Client: The target is a TerB family tellurite resistance protein from Acanthopleuribacteraceae.

Target sequence: MVRGNRARARAAAVKVMAKMALMDERFRASERAFLRDMMPPPADDAAIDRLLESVRHESLDSLTSEIRTYEDRFFIALRAFAMAHVDRDYDSREEKAFLRLVTLLGIKPEDRKLIEETQQRDRHETDFEPNPRLEQLFVRSSFAPMAK

Starting binder: SEEEEAKIKAAKVHKKFLKEQLFFLKRRIQRTDDPEEKEEYREAVRERLEKWKYFAKITPDPDDEKYEEKFKQVL

Computed backbone of the complex, before any changes:
């Protein structure tokens, strides 16, 4: 696996997530916290505001084109789905935005089902039903959430 | 507070995905014979474990100590 573009992949992912938060029409506290955790420090309110402004006039098409590998595309779709469900019921606006995202990212129908299943389940070592497809997708992703 | 609740909710999501990445990496290390490949996966574990521990402090779980010990087994 090529690991040389992790910073670029992370920057592209952060922009996609910021755009998804803007498409929700309400910028929620949970979305702000989520973006803060994905940004390099310092991720104060001014940095978040600059990020949101940088993507405000970008199309989701343009932003998603910067996510190069399928594994990174899958992981971003997974995170966007999780963000949409983090603090309340998933509504039709969020569903429409997510469907557009997965279309632009080229997420296969079977992998979209994995996203939904992953959101509903908490997996740990005692799960004896290994999923080779999910393992490949999770292992080959270029990035993890921000550590300090 | 609303801000603190939001911070905890976001951290729970990141922690969950890191936990799954760590378990899958652990499985990969256990099944890989190539020492160079093993070490590449171990580096990925170290990186993600640090991030997982960061979020675990924000949203502690009684099982966290057990999971951390399991993740360390392959290092």
């Amino acid at each position: 696996m090529v690991r040389g573009n992790r910073a670029r992949a992370r920057a592209a992912a952060v922009k996609v997530m910021a755009k998804m938060a803007l498409m929700d029409e309400r910028f929620r506290a949970s979305e702000r916290a989520f973006l803060r955790d994905m940004m390099p420090p310092p991720a104060d309110d001014a940095a978040i505001d600059r990020l949101l402004e940088s993507v405000r006039h970008e199309s989701l098409d343009s932003l998603t084109s910067e996510i190069r590998t399928y594994e990174d595309r899958f992981f971003i779709a997974l995170r966007a789905f999780a963000m949409a469900h983090v603090d309340r019921d998933y509504d039709s606006r969020e569903e429409k935005a997510f469907l557009r995202l997965v279309t632009l990212l080229g997420i296969k129908p079977e992998d979209r089902k994995l996203i939904e299943e992953t959101q509903q389940r908490d997996r740990h070592e005692t799960d004896f039903e290994p999923n080779p497809r999910l393992e490949q997708l999770f292992v080959r992703s270029s990035f993890a959430p921000m550590a300090k | 507070s609303e801000e603190e609740e939001a911070k905890i909710k976001a951290a729970k999501v990141h922690k969950k995905f890191l936990k799954e990445q760590l378990f899958f990496l652990k499985r990969r290390i256990q099944r890989t014979d190539d020492p160079e490949e093993k070490e590449e996966y171990r580096e990925a574990v170290r990186e993600r474990l640090e991030k997982w521990k960061y979020f675990a402090k924000i949203t502690p779980d009684p099982d966290d100590e057990k999971y951390e010990e399991k993740f360390k087994q392959v290092l």

Consultant: Every structure and binding outcome here is a computational prediction, not an assay result.

Client: In binder helix 1, V13 touches target F34, and H14 touches target F34, D37 and P145. If V13->Y and H14->Y go in together, is the complex more or less stable?

Consultant: Less stable, by prediction, so the start remains the working design. Both tyrosines meet target F34, with Y13 also reaching A82. The binder shifts and its F17 loses target A82, suggesting that two larger rings crowd this patch.

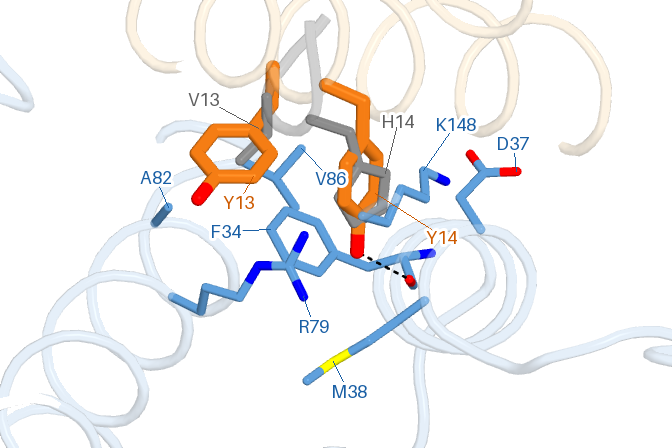
V13->Y and H14->Y near target F34, D37 and A82, with old side chains gray, new ones orange and target residues blue. Dashes in these pictures mark polar contacts in a single prediction; a bond that most other predictions lack is treated as absent in the text.

Client: Further along helix 1, Q21 rests against target F75 and F138, and F24 against target L134, E135 and F138. Are Q21->E and F24->I likely to make the binder stickier?

Consultant: Yes, it is predicted to be stickier, and both enter the working design. The binder repositions, E21 forms a salt bridge with target R79, and I24 adds target P130 to the old contacts. Charge pairing and a better fit may both help; this step cannot separate them.

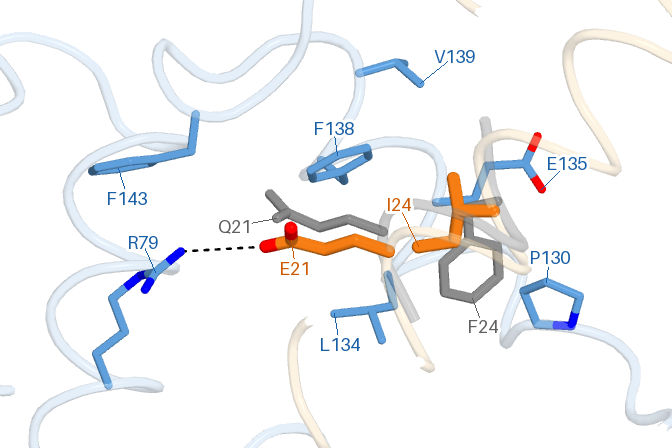
Q21->E and F24->I with target R79, P130, L134, E135 and F138.

Client: Binder I24 now sits among target P130, L134, E135 and F138. Does I24->L push affinity up or down?

Consultant: Down, in the predictions, so isoleucine stays. Leucine meets the same residues, but binder R27 loses its hydrogen bond to the backbone of target P130. Both side chains are similarly hydrophobic, so their branching probably matters.

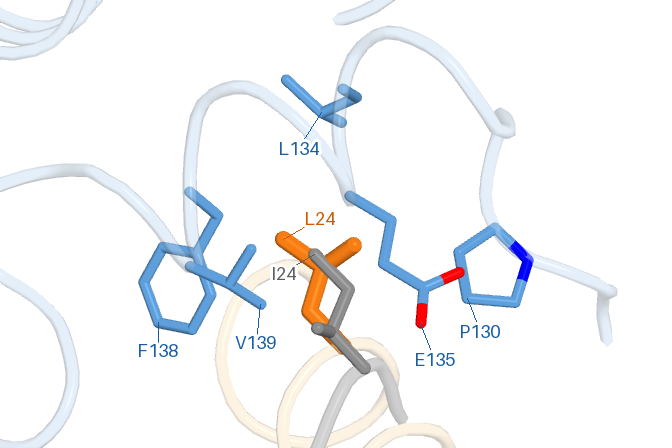
I24->L beside target P130, L134, E135 and F138.

Client: Binder R27, in helix 1, pairs with target E129 and E135 and contacts P130. Would the R27->H variant bind less well than the working design?

Consultant: No, it is expected to bind about as well, and R27 stays. Histidine keeps target P130 and hydrogen-bonds to E135, so the salt bridges seem dispensable.

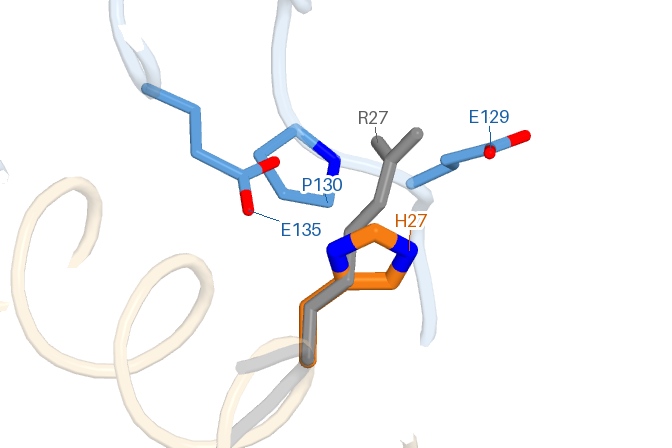
R27->H with target E129, P130 and E135.

Client: Binder F23, in helix 1, lies against target T126, D127 and F128. With F23->E, is the complex more or less stable?

Consultant: About equally stable, as modelled, so F23 remains. Glutamate touches target F128 and P130 but approaches the negative D127. New hydrogen bonds elsewhere, including binder H14 to target D37, may offset that repulsion.

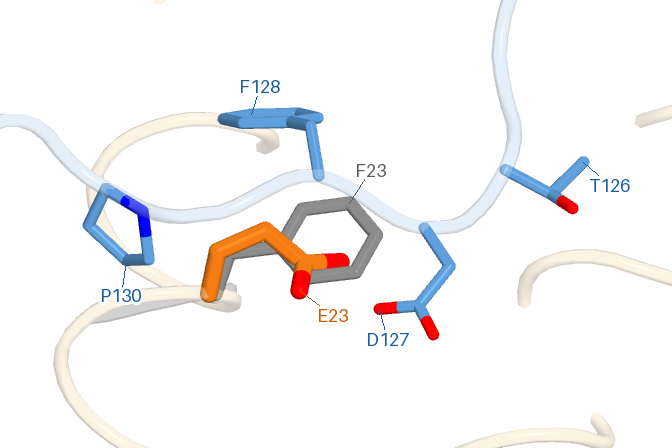
F23->E near target T126, D127, F128 and P130.

Client: Back at binder R27, with its bridges to target E129 and E135, is R27->K likely to make the binder stickier?

Consultant: No, predicted binding is about unchanged, and arginine stays. Lysine preserves both bridges and the contact with target P130, apparently adding nothing useful.

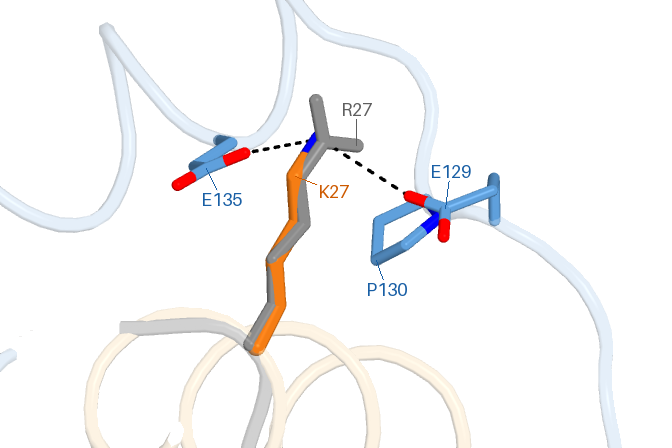
R27->K beside target E129, P130 and E135.

Client: R27->T puts a short, neutral side chain in place of that bridging arginine. I'd welcome your opinion on whether affinity goes up or down.

Consultant: Neither direction, the predictions suggest, so it is not adopted. Threonine touches only target P130, while binder R31 picks up target E129, perhaps compensating. Position 27 seems not to need a charge.

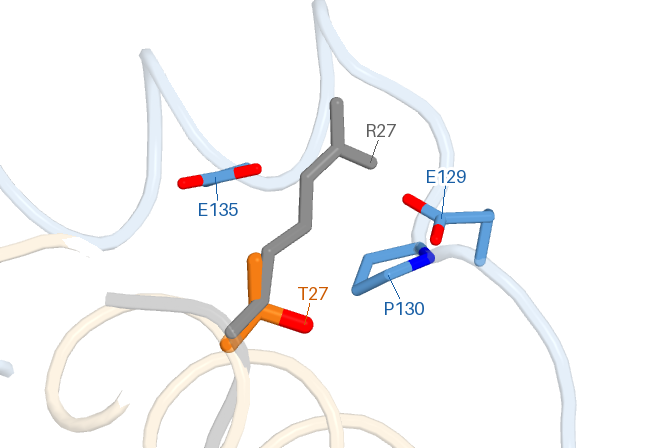
R27->T near target E129, P130 and E135.

Client: Binder A6, early in helix 1, nestles against target A29 and S30. Would the A6->M variant bind less well?

Consultant: Yes, less well by prediction, so alanine stays. Methionine reaches target V86 and D87 instead, and binder A10 loses target A33 and F34. The longer side chain probably displaces this end of the helix.

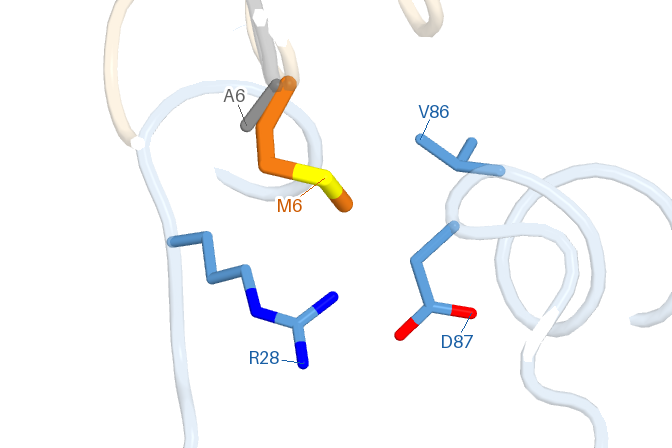
A6->M near target R28, V86 and D87, with the old binder overlaid on the new pose.

Client: In binder helix 3, K70 touches target T126. Does K70->L make the complex more or less stable?

Consultant: More stable, as computed, and L70 joins the working design. Leucine still touches target T126, while binder E20 trades its bridge with target R123 for contacts with T118 and R121. A nonpolar side chain may sit better against this loop, though the contacts offer no clear explanation.

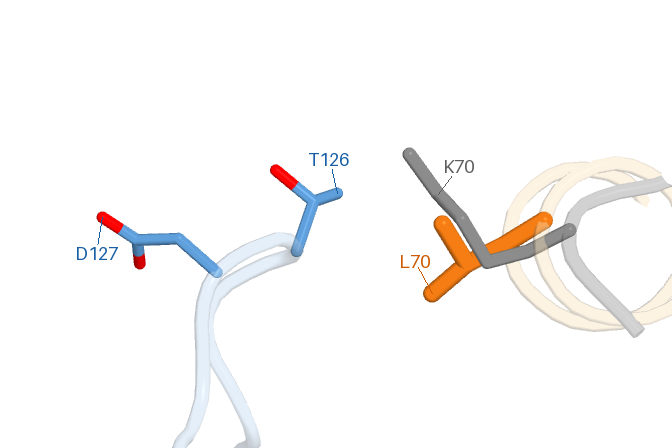
K70->L beside target T126 and D127.

Client: Binder F17, midway along helix 1, presses against target L78, R79 and A82. Is F17->Q likely to make the binder stickier?

Consultant: No, it is predicted to be less sticky, so F17 stays. Glutamine only grazes those residues and target F34. A polar amide is probably a poor substitute for a ring covering this largely hydrophobic patch.

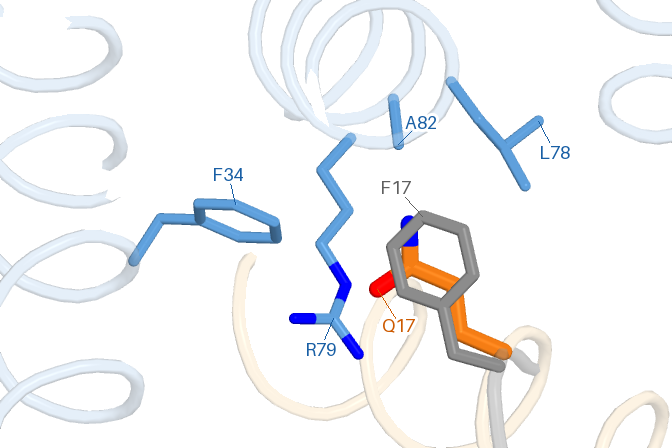
F17->Q with target F34, L78, R79 and A82.

Client: Binder H14 touches target F34 and D37, while I24 contacts target P130, L134, E135 and F138. Do H14->Y and I24->A together push affinity up or down?

Consultant: Predicted affinity goes down, and neither mutation is kept. Y14 trades target F34 for M38, and A24 loses target P130 and L134. Alanine may underfill its site, but tyrosine at 14 also features in the earlier losing pair, so either could be responsible.

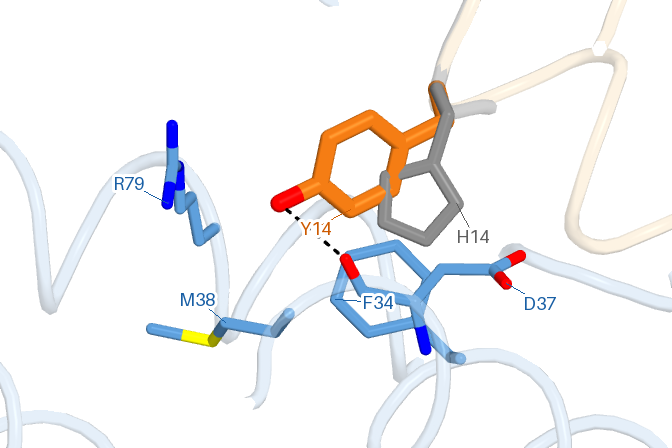
H14->Y near target F34, D37, M38 and R79.

Client: Binder F23 now leans on target H124 and F128. Would the F23->W variant bind less well than the working design?

Consultant: Yes, it is expected to bind less well, so F23 remains. Tryptophan contacts target R123 and T126 instead, and binder K19 and E20 lose nearby contacts. Since glutamate is tolerated here, excess bulk is a plausible cause.

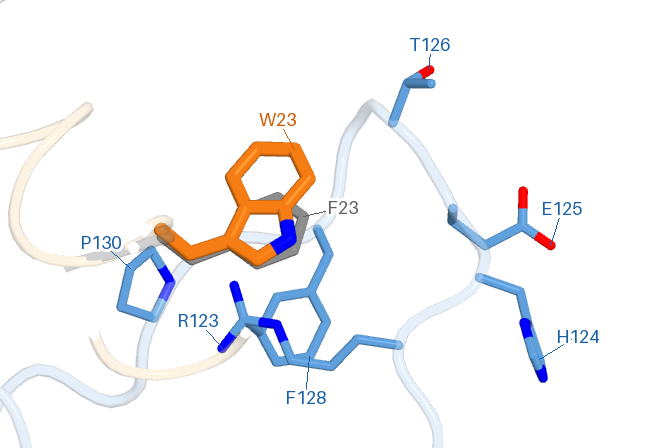
F23->W beside target R123, H124, T126 and F128.

Client: In binder helix 2, R48 hydrogen-bonds to the backbone of target F143. If R48->L goes in, is the complex more or less stable?

Consultant: More stable, in the predictions, and L48 is carried forward. Leucine settles against target P145, and binder E20 regains its bridge with target R123. Nonpolar contact with the proline ring may be worth more than a hydrogen bond that competes with water.

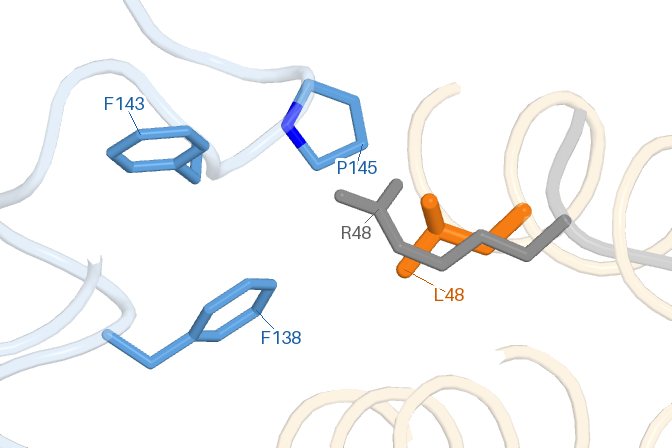
R48->L with target F138, F143 and P145.

Client: Binder K12, in helix 1, makes no lasting contact with the target. Is K12->R likely to make the binder stickier?

Consultant: No, modelled binding is much the same, and lysine stays. Arginine finds no consistent partner either, which probably explains it.

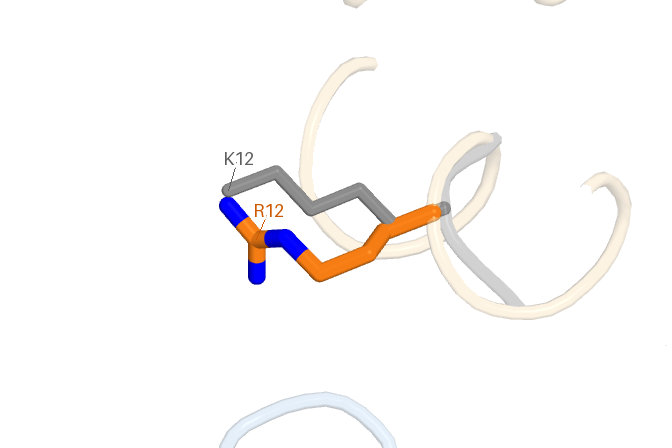
K12->R, with no target residue close enough to show.

Client: Binder F23 currently touches target T126 and F128. Does F23->A move affinity up or down?

Consultant: Neither, it seems from the predictions, so F23 is retained. Alanine contacts target F128 and P130, and binder K19 gains a salt bridge with target D122. As with glutamate, the ring appears dispensable.

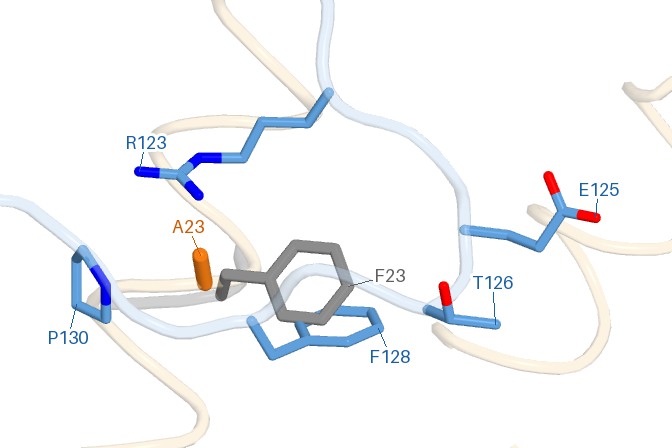
F23->A near target T126, F128 and P130.

Client: Binder Y67, in helix 3, lies along target H124, E125 and T126, hydrogen-bonding to that loop's backbone. Would the Y67->V variant bind less well?

Consultant: No, about as well by prediction, and tyrosine stays. Valine just brushes target T126, but binder K16 and K19 gain hydrogen bonds to the same loop's backbone, possibly making up the loss.

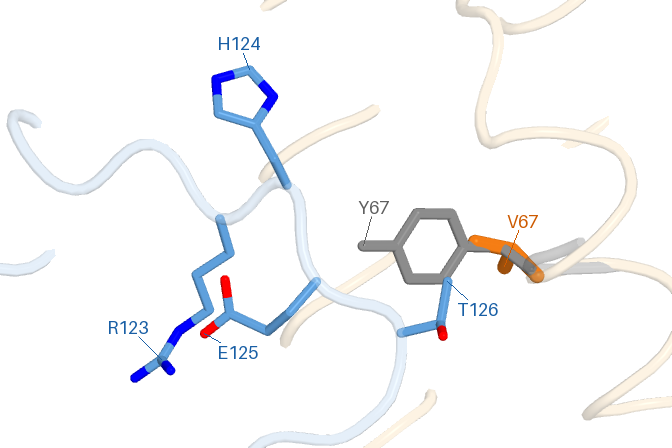
Y67->V beside target H124, E125 and T126.

Client: Which design is best overall?

Consultant: The one carrying Q21->E, F24->I, R48->L and K70->L. It is predicted to bind far better than the start, with a confidently modelled interface.

Its sequence: SEEEEAKIKAAKVHKKFLKEELFILKRRIQRTDDPEEKEEYREAVRELLEKWKYFAKITPDPDDEKYEELFKQVL

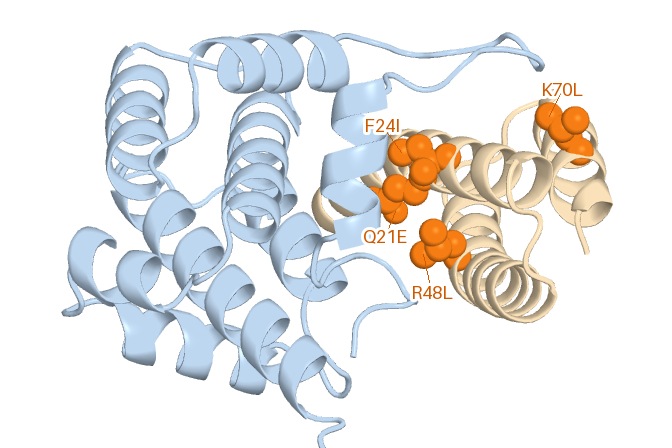
The final complex, with the target pale blue, the binder pale orange and side chains that differ from the start as orange spheres.

Client: What does this target want from a binder?

Consultant: The predictions favor an interface carried by helix 1, with side chains sized to their sites. That means small A6 against target A29 and S30, hydrophobic F17 against target L78 and A82, and isoleucine rather than leucine at 24, beside target L134 and F138. Acidic E21 facing target R79 is favored in combination with I24. On the other helices, leucine is preferred over the original basic residues at 48 and 70, against target P145 and T126.

Binder positions 23 and 27 tolerate several substitutions, and 12 and 67 each tolerate the one tried. The predictions argue against methionine at 6, glutamine at 17, tryptophan at 23, and tyrosine at 14 paired with either tyrosine at 13 or alanine at 24.